The binder covers a largely helical surface of RuvA, a Holliday junction branch migration protein from Bacteroides, along with the loops and strand edges beside it. This surface mixes exposed hydrophobic side chains with polar ones. Every structure and every effect on binding described here is computed, not measured.

The target sequence, which may be one domain of the protein: MIEYIRGGLAELSPATAVIDCNGLGYAVNISLNTYAAIQGKKECKLYIYEAIREDAYVLYGFADKQERELFLM

The starting binder, an antibody Fv: VH: QVQLVESGGGVVQPGRSLRLSCAASGFTFSDYSMHWVRQAPGKGLEWVAVIFTVGNTTYYADSVKGRFTISRDNSKNTLYLQMNSLRAEDTAVYYCARDGKDGGKPTLAQDIWGQGTMVTVSS VL: DIQMTQSPSTLSASVGDRVTITCRASQSIILYLAWYQQKPGKAPKLLIYKASTLQSGVPLRFSGSGSGTEFTLTISSLQPDDFATYYCQQHFSSFTFGQGTKVEIK

Structure prediction before any mutation:
Amino acid sequence: MIEYIRGGLAELSPATAVIDCNGLGYAVNISLNTYAAIQGKKECKLYIYEAIREDAYVLYGFADKQERELFLM
Amino acid sequence: QVQLVESGGGVVQPGRSLRLSCAASGFTFSDYSMHWVRQAPGKGLEWVAVIFTVGNTTYYADSVKGRFTISRDNSKNTLYLQMNSLRAEDTAVYYCARDGKDGGKPTLAQDIWGQGTMVTVSS
Amino acid sequence: DIQMTQSPSTLSASVGDRVTITCRASQSIILYLAWYQQKPGKAPKLLIYKASTLQSGVPLRFSGSGSGTEFTLTISSLQPDDFATYYCQQHFSSFTFGQGTKVEIK
Repeated sequence: MIEYIRGGLAELSPATAVIDCNGLGYAVNISLNTYAAIQGKKECKLYIYEAIREDAYVLYGFADKQERELFLM
Repeated sequence: QVQLVESGGGVVQPGRSLRLSCAASGFTFSDYSMHWVRQAPGKGLEWVAVIFTVGNTTYYADSVKGRFTISRDNSKNTLYLQMNSLRAEDTAVYYCARDGKDGGKPTLAQDIWGQGTMVTVSS
Repeated sequence: DIQMTQSPSTLSASVGDRVTITCRASQSIILYLAWYQQKPGKAPKLLIYKASTLQSGVPLRFSGSGSGTEFTLTISSLQPDDFATYYCQQHFSSFTFGQGTKVEIK
């Protein structure tokens, strides 16, 4: 289980972030609130939920643990 | 006093273009994300577009993607909406709106609104 | 796309009544919900952001609650100034309004 990803903010859009961890770029789905909080930063740390399905592996990123917990309720 | 004033509305034929303006005063315009929100006569509110502060990144409702362009000129404290290929369903009052802040952080809830400008698209 | 459904569409109430309006999201939006009031011919006015935080200058009789997919706006004692249409709006992904709830005098 990935708890968080911390690294360079390589790409950012209102819906996604790509975080570079020593040459590994993780594509992470984000909320607009997270987008607004991290825009303009060179680095960030996002808490991760791994949505694993038969046909998909998707990372969701949250600014804090409470936000992630509320998303999963 | 914080204020937003829209202008540029009018009656146009389908397929034509209009450009809306929104003049901002009473706050540091460049520090705030700005929106267009519309309301068809007798109908509910529909979000149209946002322009963010960093990099002037834009985001659009699916109904207007490829036809509308949101932009801003921070030196003139003015927000714009370029509306191309207008359709009858674009008929609405168009509001300019500002995102609020709480503790210096954006809320993404629109705390200041203009009074709107009417756009009518009809043959 | 996240869809926002308000209920009821219209309600009739008397001054002094407790009024509750519900907003449901088609998926979790965490706390990223705002409530707006709109009177005929006027721009919307922000009442509540982050589901439960009262905007400055909004009377204390207004309150918001909920998280995830279900949210409520409550007016504890309806006043003449409160007859209006109310909209919820999510901003977790995009900016989607509910269809509105009209509060009319009984």

Residues are numbered sequentially along each chain, not by an antibody convention. Binder residues are marked heavy or light, and all others belong to the target. Each trial is made from the best design so far and compared with it.

Trial 1. Heavy Thr107, in CDR-H3, only grazes the target's Asn33. Should phenylalanine in place of heavy Thr107 be considered a predicted gain-of-binding variant?

Result: No, predicted binding is about neutral, and the starting design stays. The ring finds no lasting partner. Light Tyr32 gains a hydrogen bond to Asn33, while heavy Leu108 and light His91 let go of that residue and light Ile30 leaves Phe62.

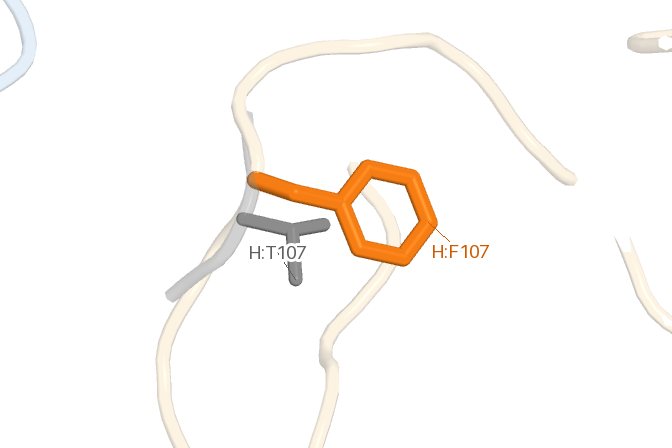
Phenylalanine in place of heavy Thr107, with the old side chain gray and the new one orange; target residues, blue in these close-ups, are too distant to be drawn. Dashes in these pictures mark polar contacts in a single prediction; the text goes by what most predictions agree on, which may be fewer bonds.

Trial 2. Light Ser28, in CDR-L1, rests against Phe71, and light His91, in CDR-L3, hydrogen-bonds to Asn33. With asparagine in place of light Ser28 and tyrosine in place of light His91, would predicted binding be weaker or stronger?

Result: Stronger, most likely, and both mutations are carried forward. Light Asn28 hydrogen-bonds to the backbone of Leu70 and Phe71. Light Tyr91 only brushes Leu32, and light Tyr32 takes over the bond to Asn33. The amide's grip on the end of the helix may explain the gain, but neither mutation is tested alone.

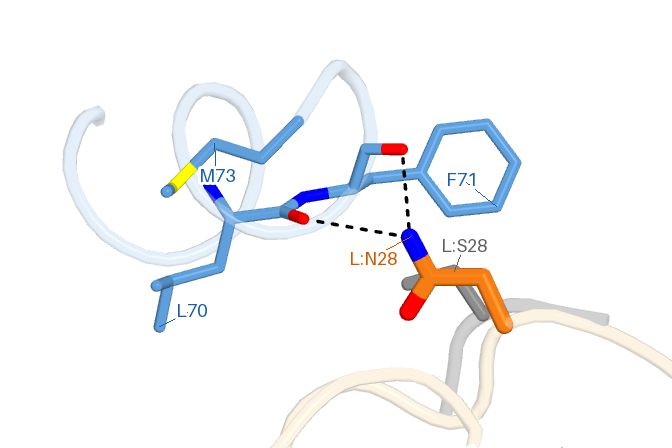
Asparagine in place of light Ser28, with target Leu70, Phe71 and Met73.

Trial 3. Heavy Gln110, in CDR-H3, has no persistent contact with the target. With methionine in place of heavy Gln110, is the variant predicted to bind more tightly?

Result: Yes, more tightly, and the methionine is kept. It makes no lasting contact either, but heavy Tyr59 now reaches Leu32 and heavy Pro106 meets Ala36. The effect seems indirect, perhaps through the way the loop sits.

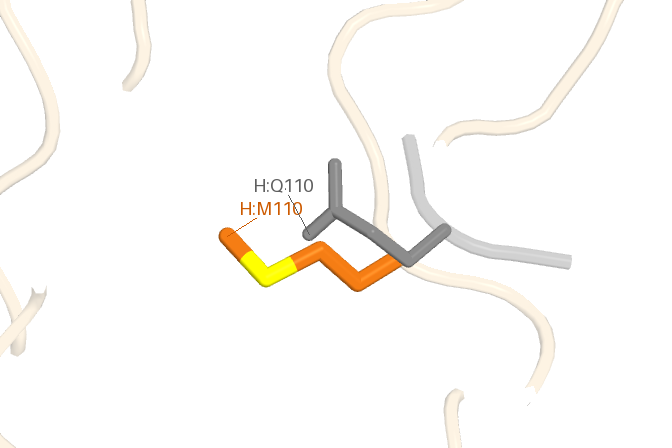
Methionine in place of heavy Gln110, with no target residue near enough to draw.

Trial 4. Light Asn28 lies against Phe71 and hydrogen-bonds to the backbone of Leu70 and Phe71. Is histidine in place of light Asn28 predicted to be harmful or helpful?

Result: Harmful, apparently, so asparagine stays. Histidine still touches Phe71 and bonds to Leu70, but the bond to Phe71 goes, and heavy Thr57 no longer nestles against Tyr35. The ring may fit this helix end less well than the smaller amide.

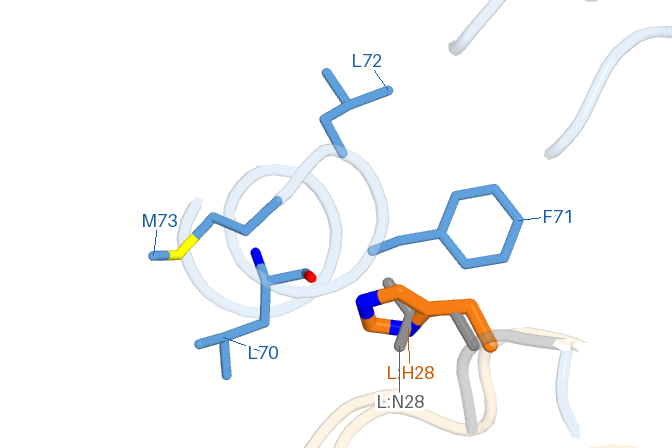
Histidine in place of light Asn28, with target residues Leu70 through Met73.

Trial 5. Heavy Thr57, in CDR-H2, touches Pro14 and Tyr35 and hydrogen-bonds to the latter, while light Asn28 holds the backbone of Leu70 and Phe71. Do isoleucine in place of heavy Thr57 and lysine in place of light Asn28 make a predicted gain-of-binding variant?

Result: No, it is predicted to lose binding and is dropped. Isoleucine, which has no hydroxyl, keeps only Pro14. The longer lysine bonds farther along the backbone, at Leu72 and Met73. Either change could be responsible.

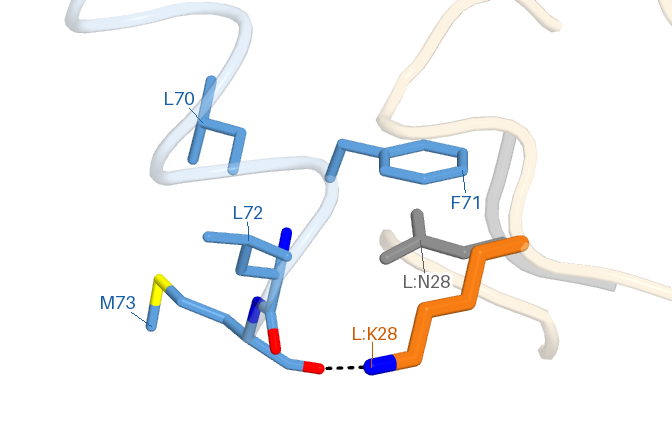
Lysine in place of light Asn28, with target residues Leu70 through Met73.

Trial 6. Light Ser93, in CDR-L3, makes only glancing contact with Leu32. Would leucine in place of light Ser93 make predicted binding weaker or stronger?

Result: Probably neither; the two are roughly equal, and serine stays. Leucine settles against Ser31, a small polar residue that presumably offers little hydrophobic surface to bury.

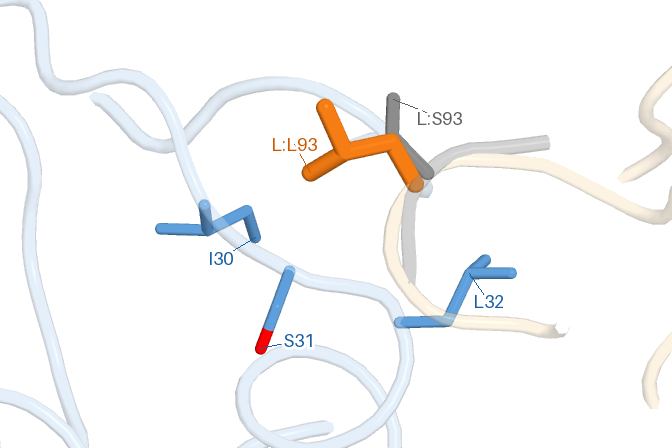
Leucine in place of light Ser93, with target Ile30, Ser31 and Leu32.

Trial 7. In CDR-H2, heavy Phe52 lies against Pro14 and Tyr35, and heavy Val54 against Gln39. With valine in place of heavy Phe52 and serine in place of heavy Val54, is binding predicted to be tighter?

Result: No, it is predicted to be far looser, and the pair is discarded. Neither smaller side chain holds onto the target. Heavy Thr57 gains a bond to Gln39 but leaves Pro14, and heavy Pro106 leaves Ala36. The loop probably needs the lost bulk, though the two mutations' shares are unknown.

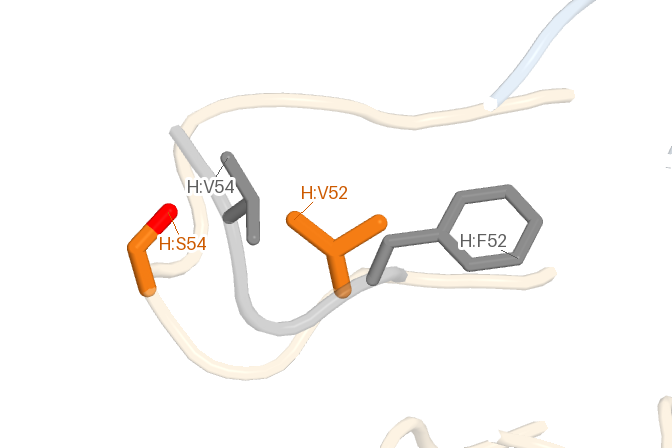
Valine in place of heavy Phe52 and serine in place of heavy Val54, with the old binder laid onto the new pose and no target residue near enough to draw.

Trial 8. Light Asn28 still bonds to the backbone of Leu70 and Phe71. Is arginine in place of light Asn28 predicted to be harmful or helpful?

Result: Harmful, apparently, and it is not kept. Arginine preserves those bonds and also touches and bonds to Met73, so the contacts do not explain the loss. Pinning down a long, flexible, charged side chain may cost more than it returns.

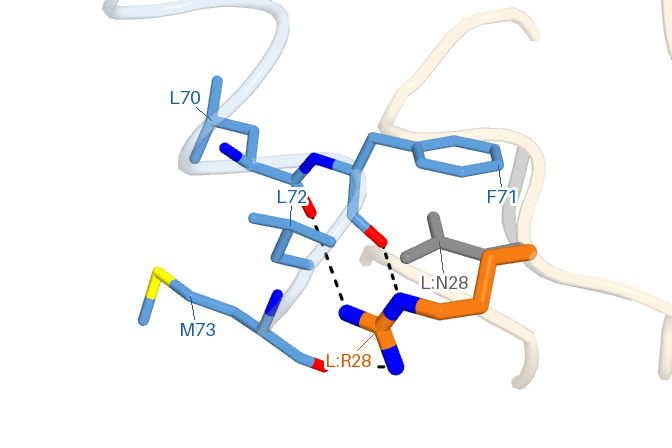
Arginine in place of light Asn28, with target residues Leu70 through Met73.

Trial 9. Light Tyr32, in CDR-L1, leans on Asn33 and Glu67 and hydrogen-bonds to both. Should phenylalanine in place of light Tyr32 count as a predicted gain in binding?

Result: No, predicted binding is about neutral, and tyrosine stays. Phenylalanine touches both residues without the hydrogen bonds, suggesting that the ring matters more than the hydroxyl.

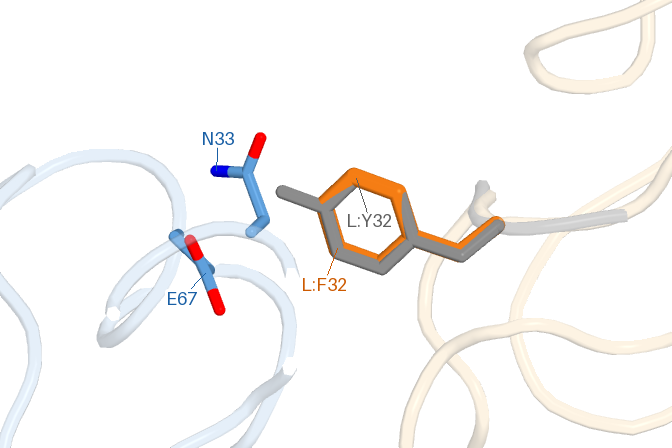
Phenylalanine in place of light Tyr32, with target Asn33 and Glu67.

Trial 10. The same tyrosine sits against neutral Asn33 and acidic Glu67. Would arginine in place of light Tyr32 make predicted binding weaker or stronger?

Result: Much weaker, most likely, so it is dropped. Arginine forms a salt bridge with Glu67 and still bonds to Asn33, but heavy Tyr59 loses Leu32 and heavy Pro106 loses Ala36. A charge pair seems a poor substitute for the aromatic ring.

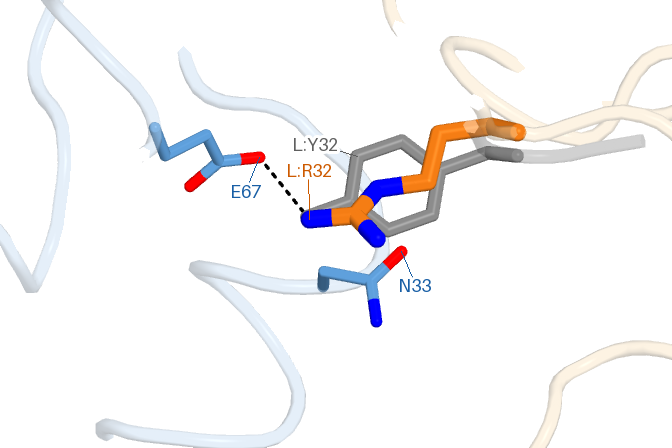
Arginine in place of light Tyr32, with target Asn33 and Glu67.

Trial 11. Heavy Phe52 touches Pro14 and Tyr35, and heavy Leu108, in CDR-H3, touches Leu32. With tyrosine in place of heavy Phe52 and valine in place of heavy Leu108, is the variant predicted to bind more tightly?

Result: No, far less tightly, and neither is kept. Tyrosine retains the ring's contacts, but valine hardly reaches Leu32, and heavy Thr57, Tyr59 and Pro106 each lose contact area. Thinner cover over Leu32 is a plausible cause, though the added hydroxyl cannot be ruled out.

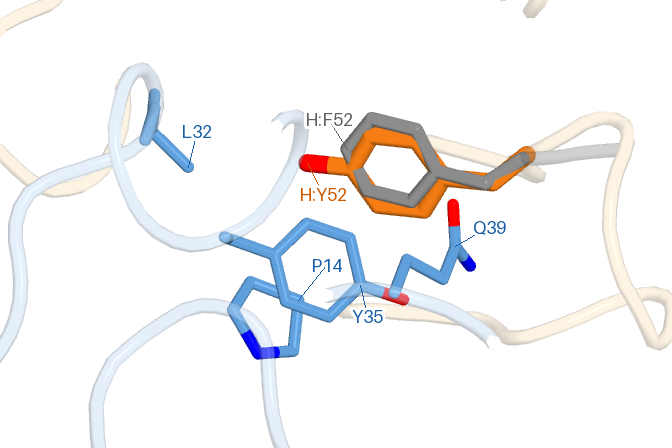
Tyrosine in place of heavy Phe52, with target Pro14, Leu32, Tyr35 and Gln39.

Trial 12. Light Asn28 bonds to the backbone of Leu70 and Phe71, and light Tyr32 to Asn33 and Glu67. Is glutamate in place of light Asn28, together with alanine in place of light Tyr32, predicted to be harmful or helpful?

Result: Very harmful, apparently, and both are discarded. Glutamate touches Phe71, but its carboxylate cannot donate hydrogen bonds to backbone carbonyls. Alanine merely skims Asn33. Both losses may contribute.

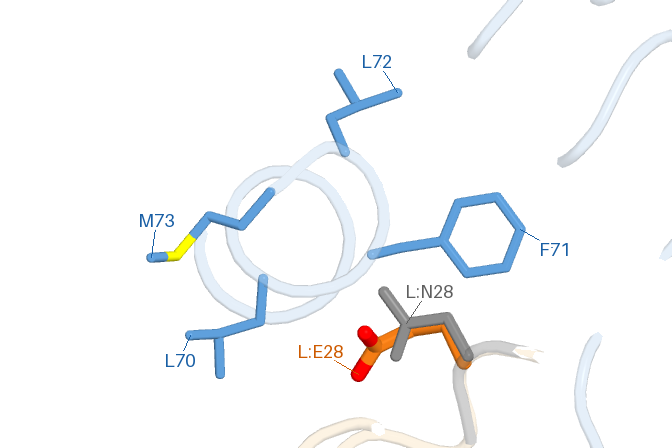
Glutamate in place of light Asn28, with target residues Leu70 through Met73.

Trial 13. Heavy Pro106, in CDR-H3, rests on Ala36, and light Phe95, in CDR-L3, on Leu32. Do leucine in place of heavy Pro106 and lysine in place of light Phe95 make a predicted gain-of-binding variant?

Result: No, it is predicted to lose binding and is set aside. Leucine gives up Ala36 and only grazes Gln39. Lysine still touches Leu32 but brings a charge to a hydrophobic spot. That mismatch, or the loss of proline's rigidity, could be the cause.

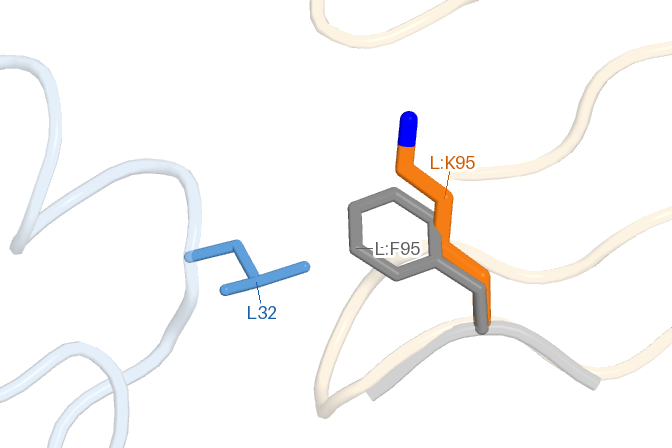
Lysine in place of light Phe95, with target Leu32.

Trial 14. Heavy Val54 sits against Gln39. Would glycine in place of heavy Val54 make predicted binding weaker or stronger?

Result: Weaker, most likely, so valine stays. A backbone hydrogen bond to Gln39 replaces the side-chain contact, while heavy Tyr59 and Pro106 lose Leu32 and Ala36. Valine's bulk probably helps seat the heavy chain.

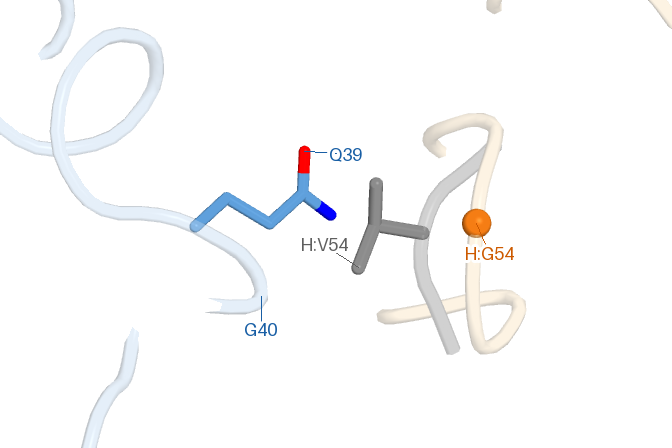
Glycine in place of heavy Val54, with target Gln39 and Gly40.

Trial 15. Light Ser93 scarcely reaches Leu32. With arginine in place of light Ser93, is the variant predicted to bind more tightly?

Result: Yes, more tightly, and arginine is kept. It lies along Asn29 and Ile30 and hydrogen-bonds to Asn29 and the backbone of Ala15 and Ile30, although light Ile30 slips off Glu67. Its reach and hydrogen-bond donors seem to use a polar patch that serine and leucine cannot.

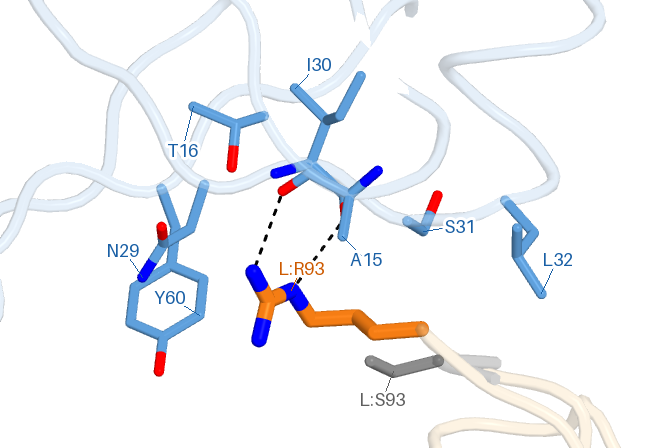
Arginine in place of light Ser93, with target residues including Ala15, Asn29 and Ile30.

This last variant is the best overall, carrying heavy Met110 and light Asn28, Tyr91 and Arg93. It is predicted to bind far better than the starting design, and its interface is modelled with confidence.

Its sequence: VH: QVQLVESGGGVVQPGRSLRLSCAASGFTFSDYSMHWVRQAPGKGLEWVAVIFTVGNTTYYADSVKGRFTISRDNSKNTLYLQMNSLRAEDTAVYYCARDGKDGGKPTLAMDIWGQGTMVTVSS VL: DIQMTQSPSTLSASVGDRVTITCRASQNIILYLAWYQQKPGKAPKLLIYKASTLQSGVPLRFSGSGSGTEFTLTISSLQPDDFATYYCQQYFRSFTFGQGTKVEIK

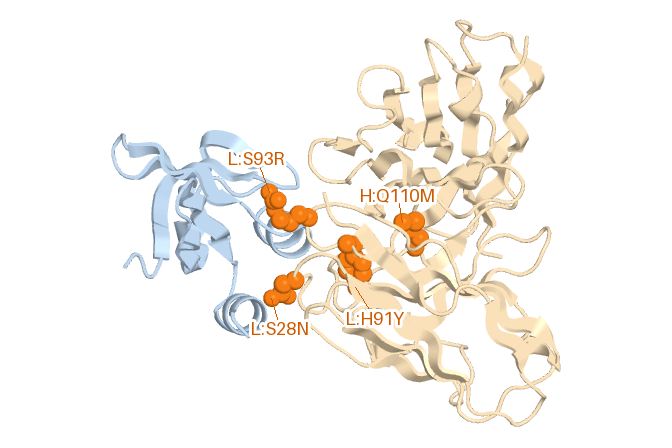
The final complex, with the target pale blue, the binder pale orange and side chains that differ from the start as orange spheres.

The predictions favor hydrophobic cover over the target's Leu32, supplied by heavy Tyr59 and Leu108 and light Phe95. Heavy Phe52 and Thr57 meet Pro14 and Tyr35, heavy Val54 meets Gln39, and light Ile30 and Phe92 cover Phe71, though these last two go untested. Light position 32 favors an aromatic ring against Asn33 and Glu67, with the hydroxyl optional.

At the edges, the predictions favor well-matched hydrogen-bond donors: a compact asparagine at light 28 for the backbone near Phe71, and a long arginine at light 93 for Ala15, Asn29 and Ile30. Methionine at heavy 110 appears to help without touching the target. They disfavor shrinking the hydrophobic side chains of CDR-H2, putting larger or charged residues at light 28, and trading the ring at light 32 for a salt bridge.